# Designing an antibody against a Chthoniobacterales response regulator

The target is a response regulator transcription factor from a Chthoniobacterales bacterium: MRVLIADDERAFATTFADLLRSCGHEVVDVVFSGLDAIRSYHRHRPDVVLMDFNMARLNGLTACRNILSSDPAGRIIFLTGVSNAADLDPLLSGAIASLRKPIKVQELEDVLRNLQGGPAAPAQADGK

The starting antibody Fv, numbered sequentially along each chain, is: VH: QVQLKESGPGLVAPSQSLSITCTVSGFSLTSYNINWVRQPPEKGLEWLGMITNLGGTLYNSALKSRLSITKDNSKSQVFLKMNSLQTDDTARYYCAMPFGNPGFWYWGQGTLVTVSA VL: NIMMTQSPSSLAVSAGEKVTMSCKSSQSLLWEGGTINALAWYQQKPGQSPKLLIYWASTRASGVPDRFTGSGSGTDFTLTINSVQTEDLAVYYCHQAESGITFGGGTKLEIK

Backbone model:
Amino acid sequence: MRVLIADDERAFATTFADLLRSCGHEVVDVVFSGLDAIRSYHRHRPDVVLMDFNMARLNGLTACRNILSSDPAGRIIFLTGVSNAADLDPLLSGAIASLRKPIKVQELEDVLRNLQGGPAAPAQADGK
Amino acid sequence: QVQLKESGPGLVAPSQSLSITCTVSGFSLTSYNINWVRQPPEKGLEWLGMITNLGGTLYNSALKSRLSITKDNSKSQVFLKMNSLQTDDTARYYCAMPFGNPGFWYWGQGTLVTVSA
Amino acid sequence: NIMMTQSPSSLAVSAGEKVTMSCKSSQSLLWEGGTINALAWYQQKPGQSPKLLIYWASTRASGVPDRFTGSGSGTDFTLTINSVQTEDLAVYYCHQAESGITFGGGTKLEIK
Repeated sequence: MRVLIADDERAFATTFADLLRSCGHEVVDVVFSGLDAIRSYHRHRPDVVLMDFNMARLNGLTACRNILSSDPAGRIIFLTGVSNAADLDPLLSGAIASLRKPIKVQELEDVLRNLQGGPAAPAQADGK
Repeated sequence: QVQLKESGPGLVAPSQSLSITCTVSGFSLTSYNINWVRQPPEKGLEWLGMITNLGGTLYNSALKSRLSITKDNSKSQVFLKMNSLQTDDTARYYCAMPFGNPGFWYWGQGTLVTVSA
Repeated sequence: NIMMTQSPSSLAVSAGEKVTMSCKSSQSLLWEGGTINALAWYQQKPGQSPKLLIYWASTRASGVPDRFTGSGSGTDFTLTINSVQTEDLAVYYCHQAESGITFGGGTKLEIK
């Protein structure tokens, strides 16, 4: 999977990029601001963006909405250290998920796998 | 398989508190957000609020003073509490969630709560 | 708080006919500088939970037949059913997701 990481915690971002590469993913870029996330998205067209919400100058929500406004098929996952993330909910942000840092690569892969197959048809009551 | 199931008291007297449980399966509450929506008989849908995977909440501003949403991740349960019930709080109460796309994809079947003297 | 108004409150058509229904918001749902509107459409058949039809005003959810089309931008939105089928008997709701969630009052579709 081709991954863009946008997170201004440089040590986390570079370490997590290396972990993703060791698990067989391609990290197309690592950026440290919302503005660079938007530019790098358009240049690289990744399969998924891992976006921090709390970035200086341009926050992750604004970057997310800008990316999606130009590419509605964009797939953005927020990775956040904060406990209150209601604004990051898919209904409000358009991101496909919002997950807590720190996160294991396997947990991220499980979320991506579940979402990549598309939503299953909702369970229906039996014809009883 | 993702499933949501509501359970509640059925009948509640006015001025009492409502407690409803949404039990989820097929996913972890640490990864997904849960919303509450109600529907009075023969009427439309009203969003009540949400609880995020991280425990943050957002409420319908008209009802915020009477609502509390909490969860127990280890039990796969989300709880809705509503205080100071009146007869116009009679409704079917649903839990619902988005799944990757910005809309409520999964819904429970809902539980009917009747507020009657 | 963003108010949502749906019209008509009900309508009846014959199978095979084209149906349009309206959803209007008190404030723009268009994301600044873009083409995305924070609006979704739902179908609720009698005795069932709502089913997501359309999100972002015009994107069909998985498994939704292409006879369902969403359009509009800003404050004015339309759901169109190009050739109504008997199984389309339902109440149709919109909601906004720009500021919290607000549903419209619904449009009841009956098939003659």

All structures and binding effects described here are computed predictions, not laboratory measurements.

## CDR2 loops and neighbouring sites

What happens when heavy T57L is combined with light W56S? The modelled interface deteriorates sharply against the starting design, leaving no reliable pose. Heavy T57 only grazes target N84, whereas light W56 in CDR-L2 rests against target L68, P72 and G94. Serine cannot cover that nonpolar patch, which may explain the loss.

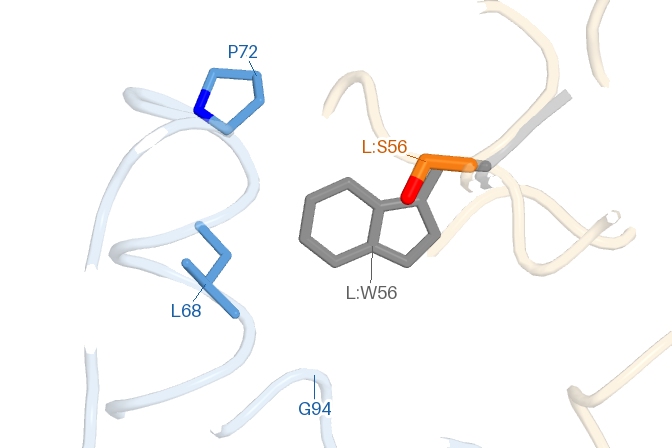
Light W56S beside target L68, P72 and G94, with the old side chain gray, the new one orange and target residues blue. These views use one predicted model apiece and draw its polar contacts as dashes; the discussion ignores those that don't recur across predictions.

How does light W56H fare alongside heavy S31F? Predicted affinity falls steeply, and no convincing pose emerges. Heavy S31 in CDR-H1 only brushes target S98, L99, E107 and V111. Histidine is smaller and more polar than tryptophan, and this second setback involving light W56 suggests that its broad ring matters.

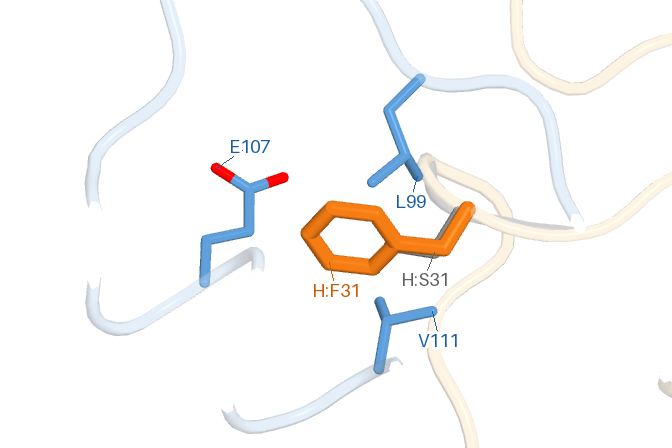
Heavy S31F near target L99, E107 and V111, laid onto the earlier design's pose.

What do heavy T52Y and W105L do together? The variant is predicted to bind far worse and has no dependable pose. Heavy T52 sits against target A86, where tyrosine may be too large. Heavy W105 in CDR-H3 lies against target P119 and P122 and hydrogen-bonds to the A120 backbone, a combination leucine might not reproduce.

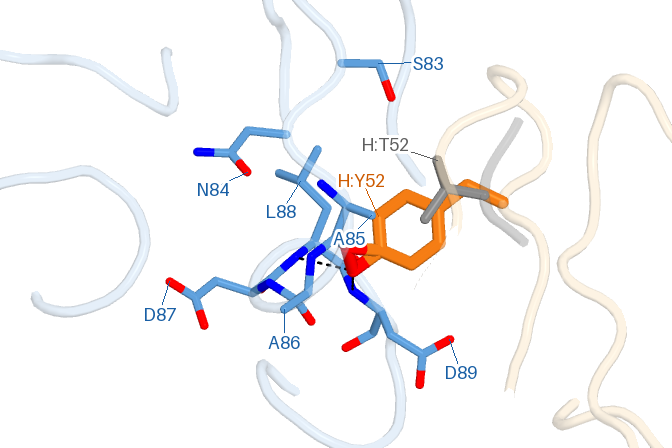
Heavy T52Y beside target residues S83 to D89.

## CDR-L1, CDR-L3 and heavy-chain partners

How does the antibody respond to light G34H and A97L? The predicted effect is strongly negative, with no trustworthy pose. Light G34 in CDR-L1 skims target S69, and light A97 in CDR-L3 skims target L91 and L92. Both replacements add bulk, so crowding is a possible cause.

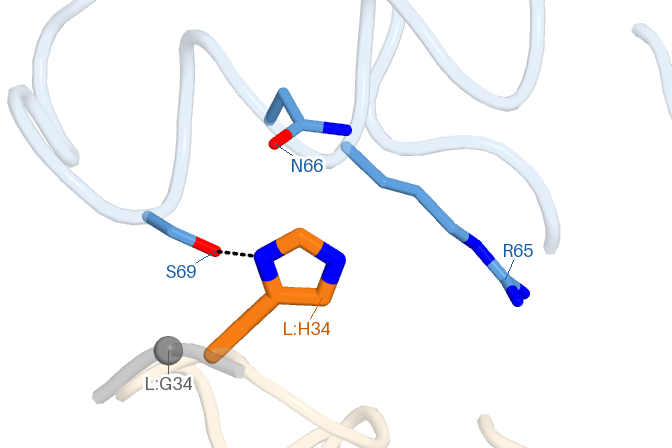
Light G34H near target R65, N66 and S69.

What comes of heavy P102V with light E98R? The modelled interface improves, and this variant becomes the current lead. The light E98 salt bridge to target R65 gives way to two nearby positive charges, normally a penalty, while heavy V102 remains marginal near target L91.

Elsewhere, heavy N101 settles against target P90 and hydrogen-bonds to the G94 backbone, and heavy F99 reaches target G118. Packing is lost between heavy T52 and target A86, light W31 and target L68, and light I101 and target L91. Removing proline may let CDR-H3 fit more closely, but neither replacement is tested alone.

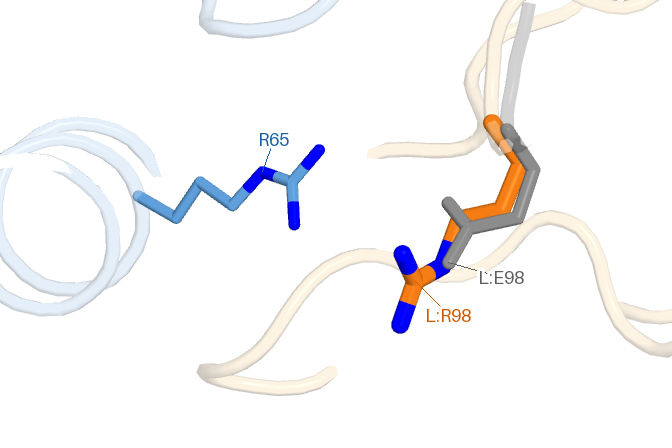
Light E98R beside target R65.

What follows when heavy T52R and light G34F enter the current lead? Predicted affinity falls a long way, and the model cannot place the antibody confidently. Heavy T52 has no consistent target contact by now, and light G34 merely grazes target S69. Large side chains may strain these loops, though the contacts reveal no cause.

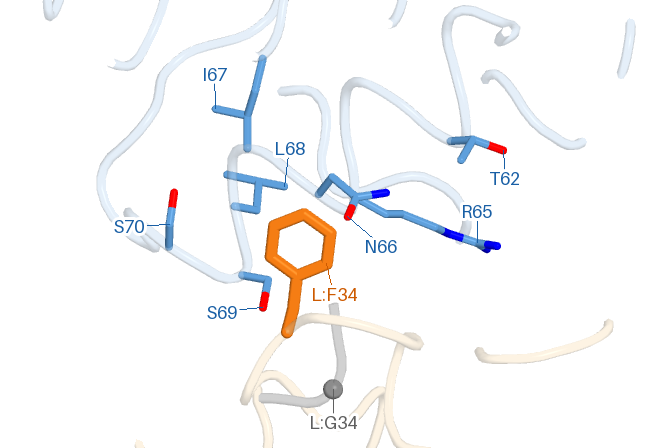
Light G34F near target R65, N66 and S69, laid onto the earlier design's pose.

## Heavy CDR1 and CDR2 with surrounding loops

What is the effect of heavy S31W with L54F? The variant is predicted to bind better and takes over as the current lead, carrying both replacements forward. Heavy W31 lies against target D110, V111 and N114, where serine had no lasting contact. Heavy F54 keeps the backbone hydrogen bond and packing with target R100 and extends across T80, S98 and L99. Heavy Y32 also gains a hydrogen bond to target N114.

Broader rings plausibly bury more of this helix and strand surface, although their contributions cannot be separated. In hindsight, the earlier heavy S31F setback may owe more to its partner, light W56H.

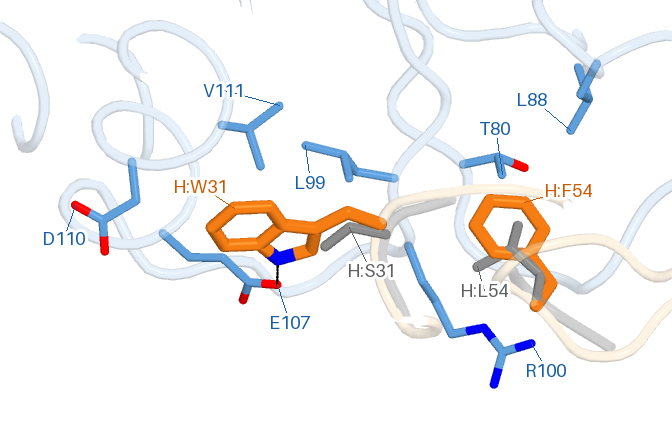
Heavy L54F and S31W among target T80, L99, R100, D110 and V111.

Where do heavy F54R and G103H leave the design? It is far inferior by the score and lacks a credible pose. Arginine puts a positive charge where the ring met target L99 and R100, probably a poor match. Histidine also adds bulk to CDR-H3, where glycine only skirted target L91.

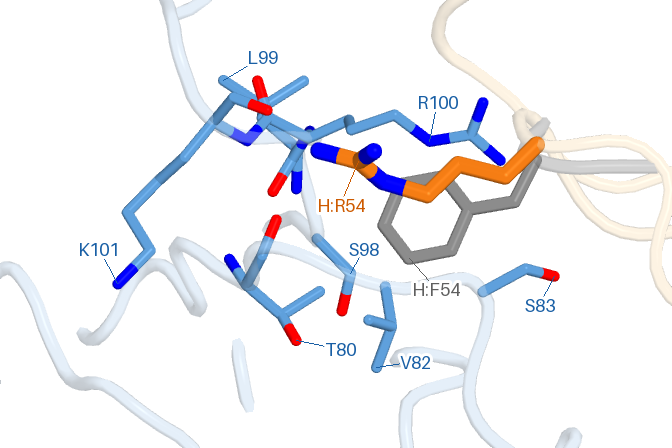
Heavy F54R near target T80, S98, L99 and R100, laid onto the earlier design's pose.

How do heavy G56R and light G33Y play out? The modelled interface deteriorates badly, and the pose moves. Heavy R56 only brushes target N84 and A85, from a position previously out of steady contact. Light Y33 meets target T62 but gives up glycine's backbone hydrogen bond to target S69. Heavy W31 reaches target E107, yet heavy F54 loses its hydrogen bond, heavy L58 leaves target A86 and heavy N101 leaves target P90. The glycines may support loop shapes that larger residues disturb.

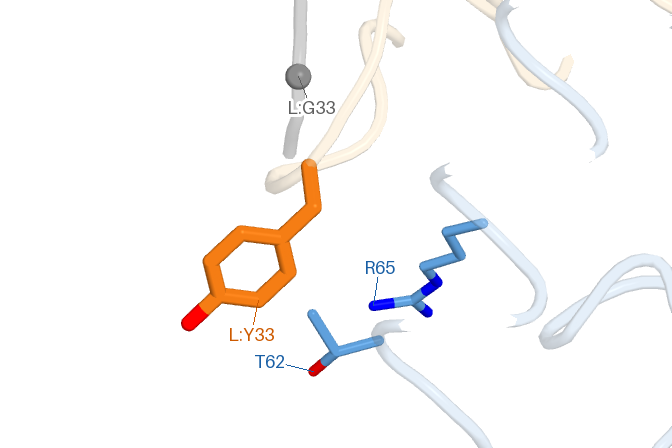
Light G33Y near target T62 and R65, with the old binder laid onto the new pose.

What about tyrosine in both chains, through heavy F54Y and light I36Y? Predicted affinity falls heavily, with no secure pose. The added hydroxyl at heavy 54 may be hard to accommodate against the target's strands. Equally, a ring may fit poorly where light I36 nestles against target L68.

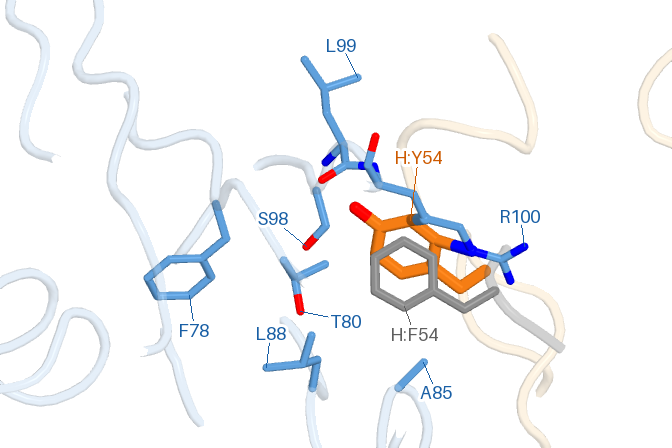
Heavy F54Y beside target T80, S98, L99 and R100.

## Around the target's C-terminal helix and R65

How does heavy Y32S with F104L compare? Predicted affinity is essentially unchanged, and the current lead stays. Serine gives up tyrosine's hydrogen bond to target N114 and its packing against L115, while leucine preserves the nonpolar contact with target L91. Heavy N33 gains packing against target D89, but heavy N101 loses target P90 and light A97 loses target L91. Neither ring appears indispensable in this pairing.

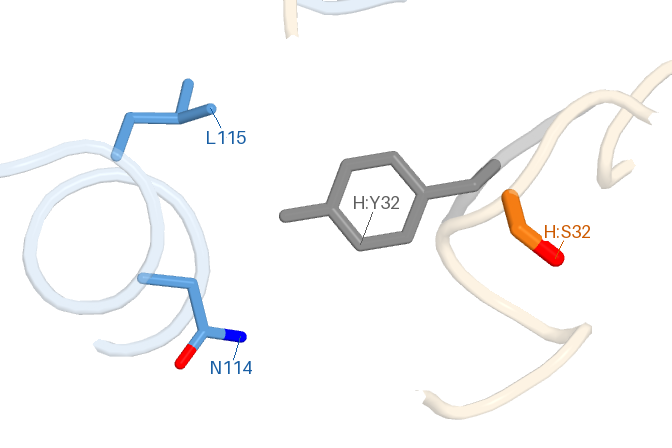
Heavy Y32S near target N114 and L115.

What results from heavy F99M with light G34H? The predicted effect is negative, and the antibody shifts position. Methionine keeps phenylalanine's contacts with target L115, G118 and P119 and adds N114. Histidine goes beyond glycine's faint touch, packing against target R65 and S69 and hydrogen-bonding to the R65 backbone.

CDR-H3 makes other new contacts too, but the hydrogen bonds from heavy F54 to target R100 and heavy W105 to target A120 disappear, as does heavy L58 packing against target A86. Local gains seem to cost established contacts elsewhere.

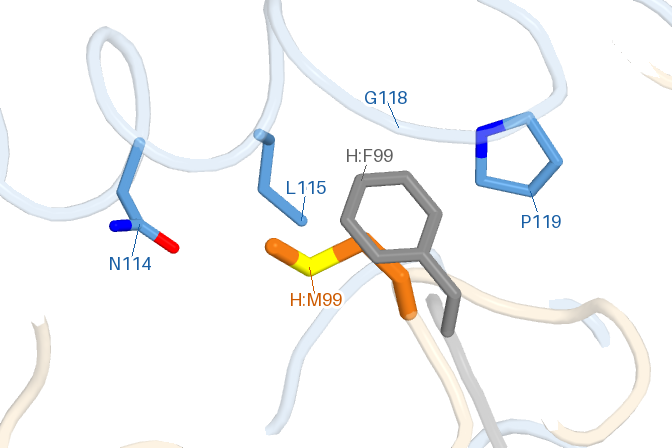
Heavy F99M beside target N114, L115, G118 and P119.

What changes with heavy Y32I and light G100R? The variant is predicted to bind worse. Isoleucine loses tyrosine's contacts with target N114 and L115, although heavy F27 now meets N114. Arginine, like glycine before it, scarcely reaches target L92. Since heavy Y32S lost the same contacts without a net penalty, these changes do not readily explain the decline.

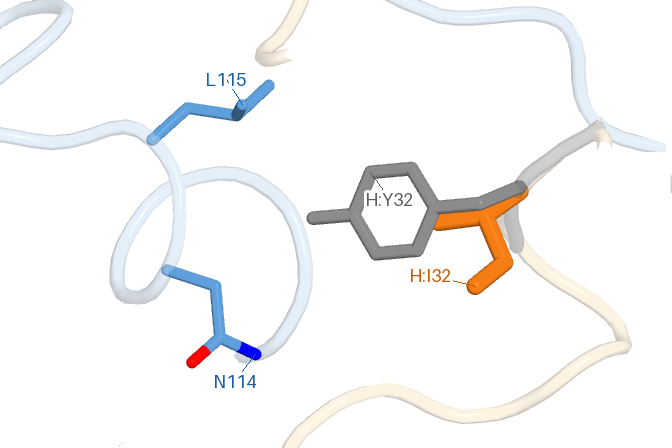
Heavy Y32I near target N114 and L115.

How does heavy Y32T fare with N101M? It is markedly inferior by the score. Threonine makes no sustained target contact. Methionine still touches target G94 but loses asparagine's hydrogen bond to that backbone and its packing against target P90. Heavy N33 gains packing against target D89, while light E32 and I36 engage target S69 as light G33 lets go. Given the neutral heavy Y32S variant, losing the asparagine is the likelier cause.

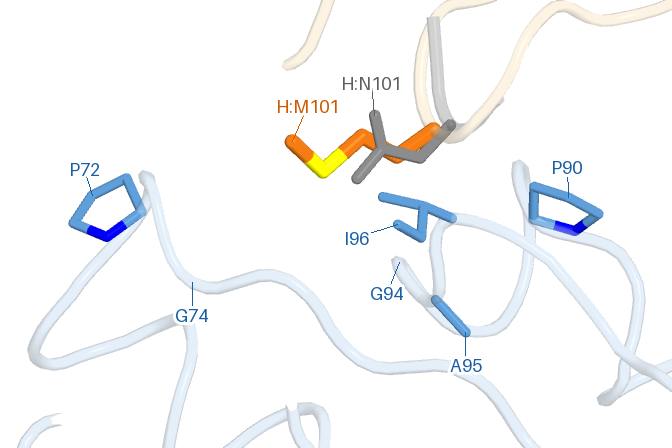
Heavy N101M near target P90, G94 and A95.

What do heavy P98F and light E32Y bring? The modelled interface deteriorates severely, and no pose is well supported. Heavy P98 fits against target L91, where phenylalanine could crowd the site or reshape CDR-H3. Light E32 lies against target T62 and R65 and forms a salt bridge with R65, which neutral tyrosine cannot supply.

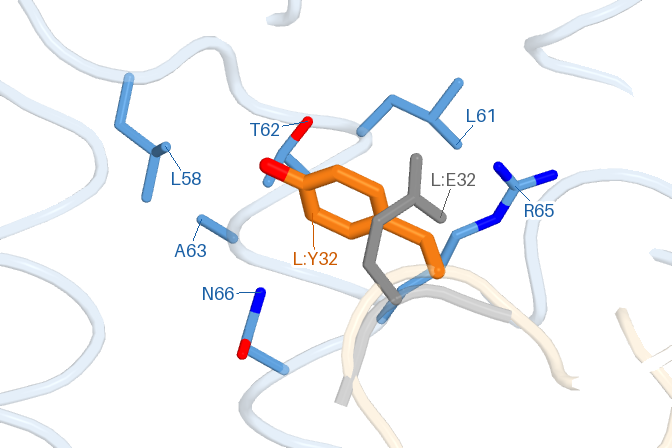
Light E32Y near target T62 and R65, laid onto the earlier design's pose.

And how does heavy Y32F pair with light E32D? Predicted affinity falls. Phenylalanine packs against target V111 and L115 but lacks the hydroxyl for bonding to N114. Aspartate keeps the negative charge yet hardly reaches target R65, losing the salt bridge and T62 contact. Hydrogen bonds from light T35 to target S69 and heavy F54 to target R100 also vanish. Glutamate's length probably matters as well as its charge.

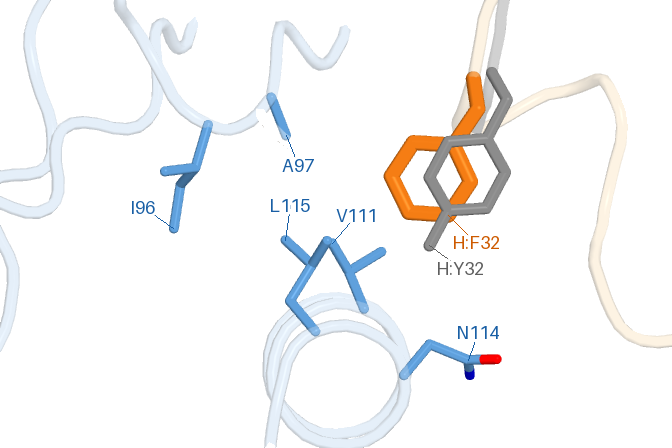
Heavy Y32F beside target V111, N114 and L115.

## The interface as a whole

The best design combines heavy S31W, L54F and P102V with light E98R. It is predicted to bind far better than the start, with moderate confidence in the modelled interface.

Its sequence is: VH: QVQLKESGPGLVAPSQSLSITCTVSGFSLTWYNINWVRQPPEKGLEWLGMITNFGGTLYNSALKSRLSITKDNSKSQVFLKMNSLQTDDTARYYCAMPFGNVGFWYWGQGTLVTVSA VL: NIMMTQSPSSLAVSAGEKVTMSCKSSQSLLWEGGTINALAWYQQKPGQSPKLLIYWASTRASGVPDRFTGSGSGTDFTLTINSVQTEDLAVYYCHQARSGITFGGGTKLEIK

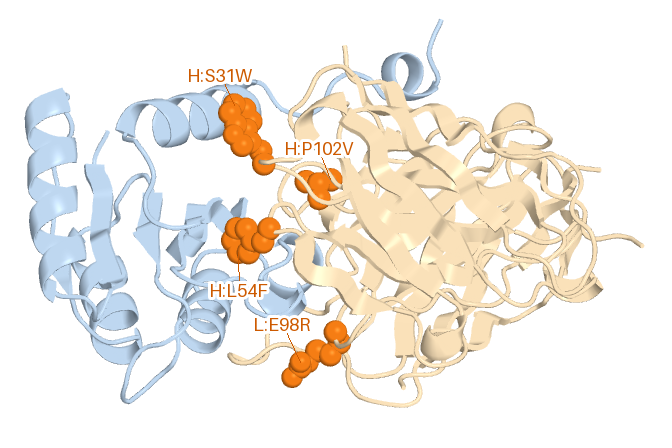
The final complex, with the target pale blue, the binder pale orange and side chains that differ from the start as orange spheres.

Although every inference rests on paired replacements, the predictions favor broad rings at heavy W31 against target D110, V111 and N114, heavy F54 against the target's strands, and light W56 against target L68 and P72. They also favor retaining heavy F99 and W105 along the target's C-terminal stretch, and nonpolar contact with target L91 from heavy P98 and either phenylalanine or leucine at heavy 104.

Among polar contacts, they favor asparagine at heavy 101 for the target G94 backbone and glutamate at light 32 for target R65. Heavy N33 and N53 supply hydrogen bonds to target D89 and S98, though neither is varied. Light R98 comes with heavy V102 and is no evidence that like charges help.

The predictions argue against shrinking light W56, adding charge or a hydroxyl at heavy 54, enlarging heavy T52 or P98, and putting bulky side chains in place of the loop glycines tested.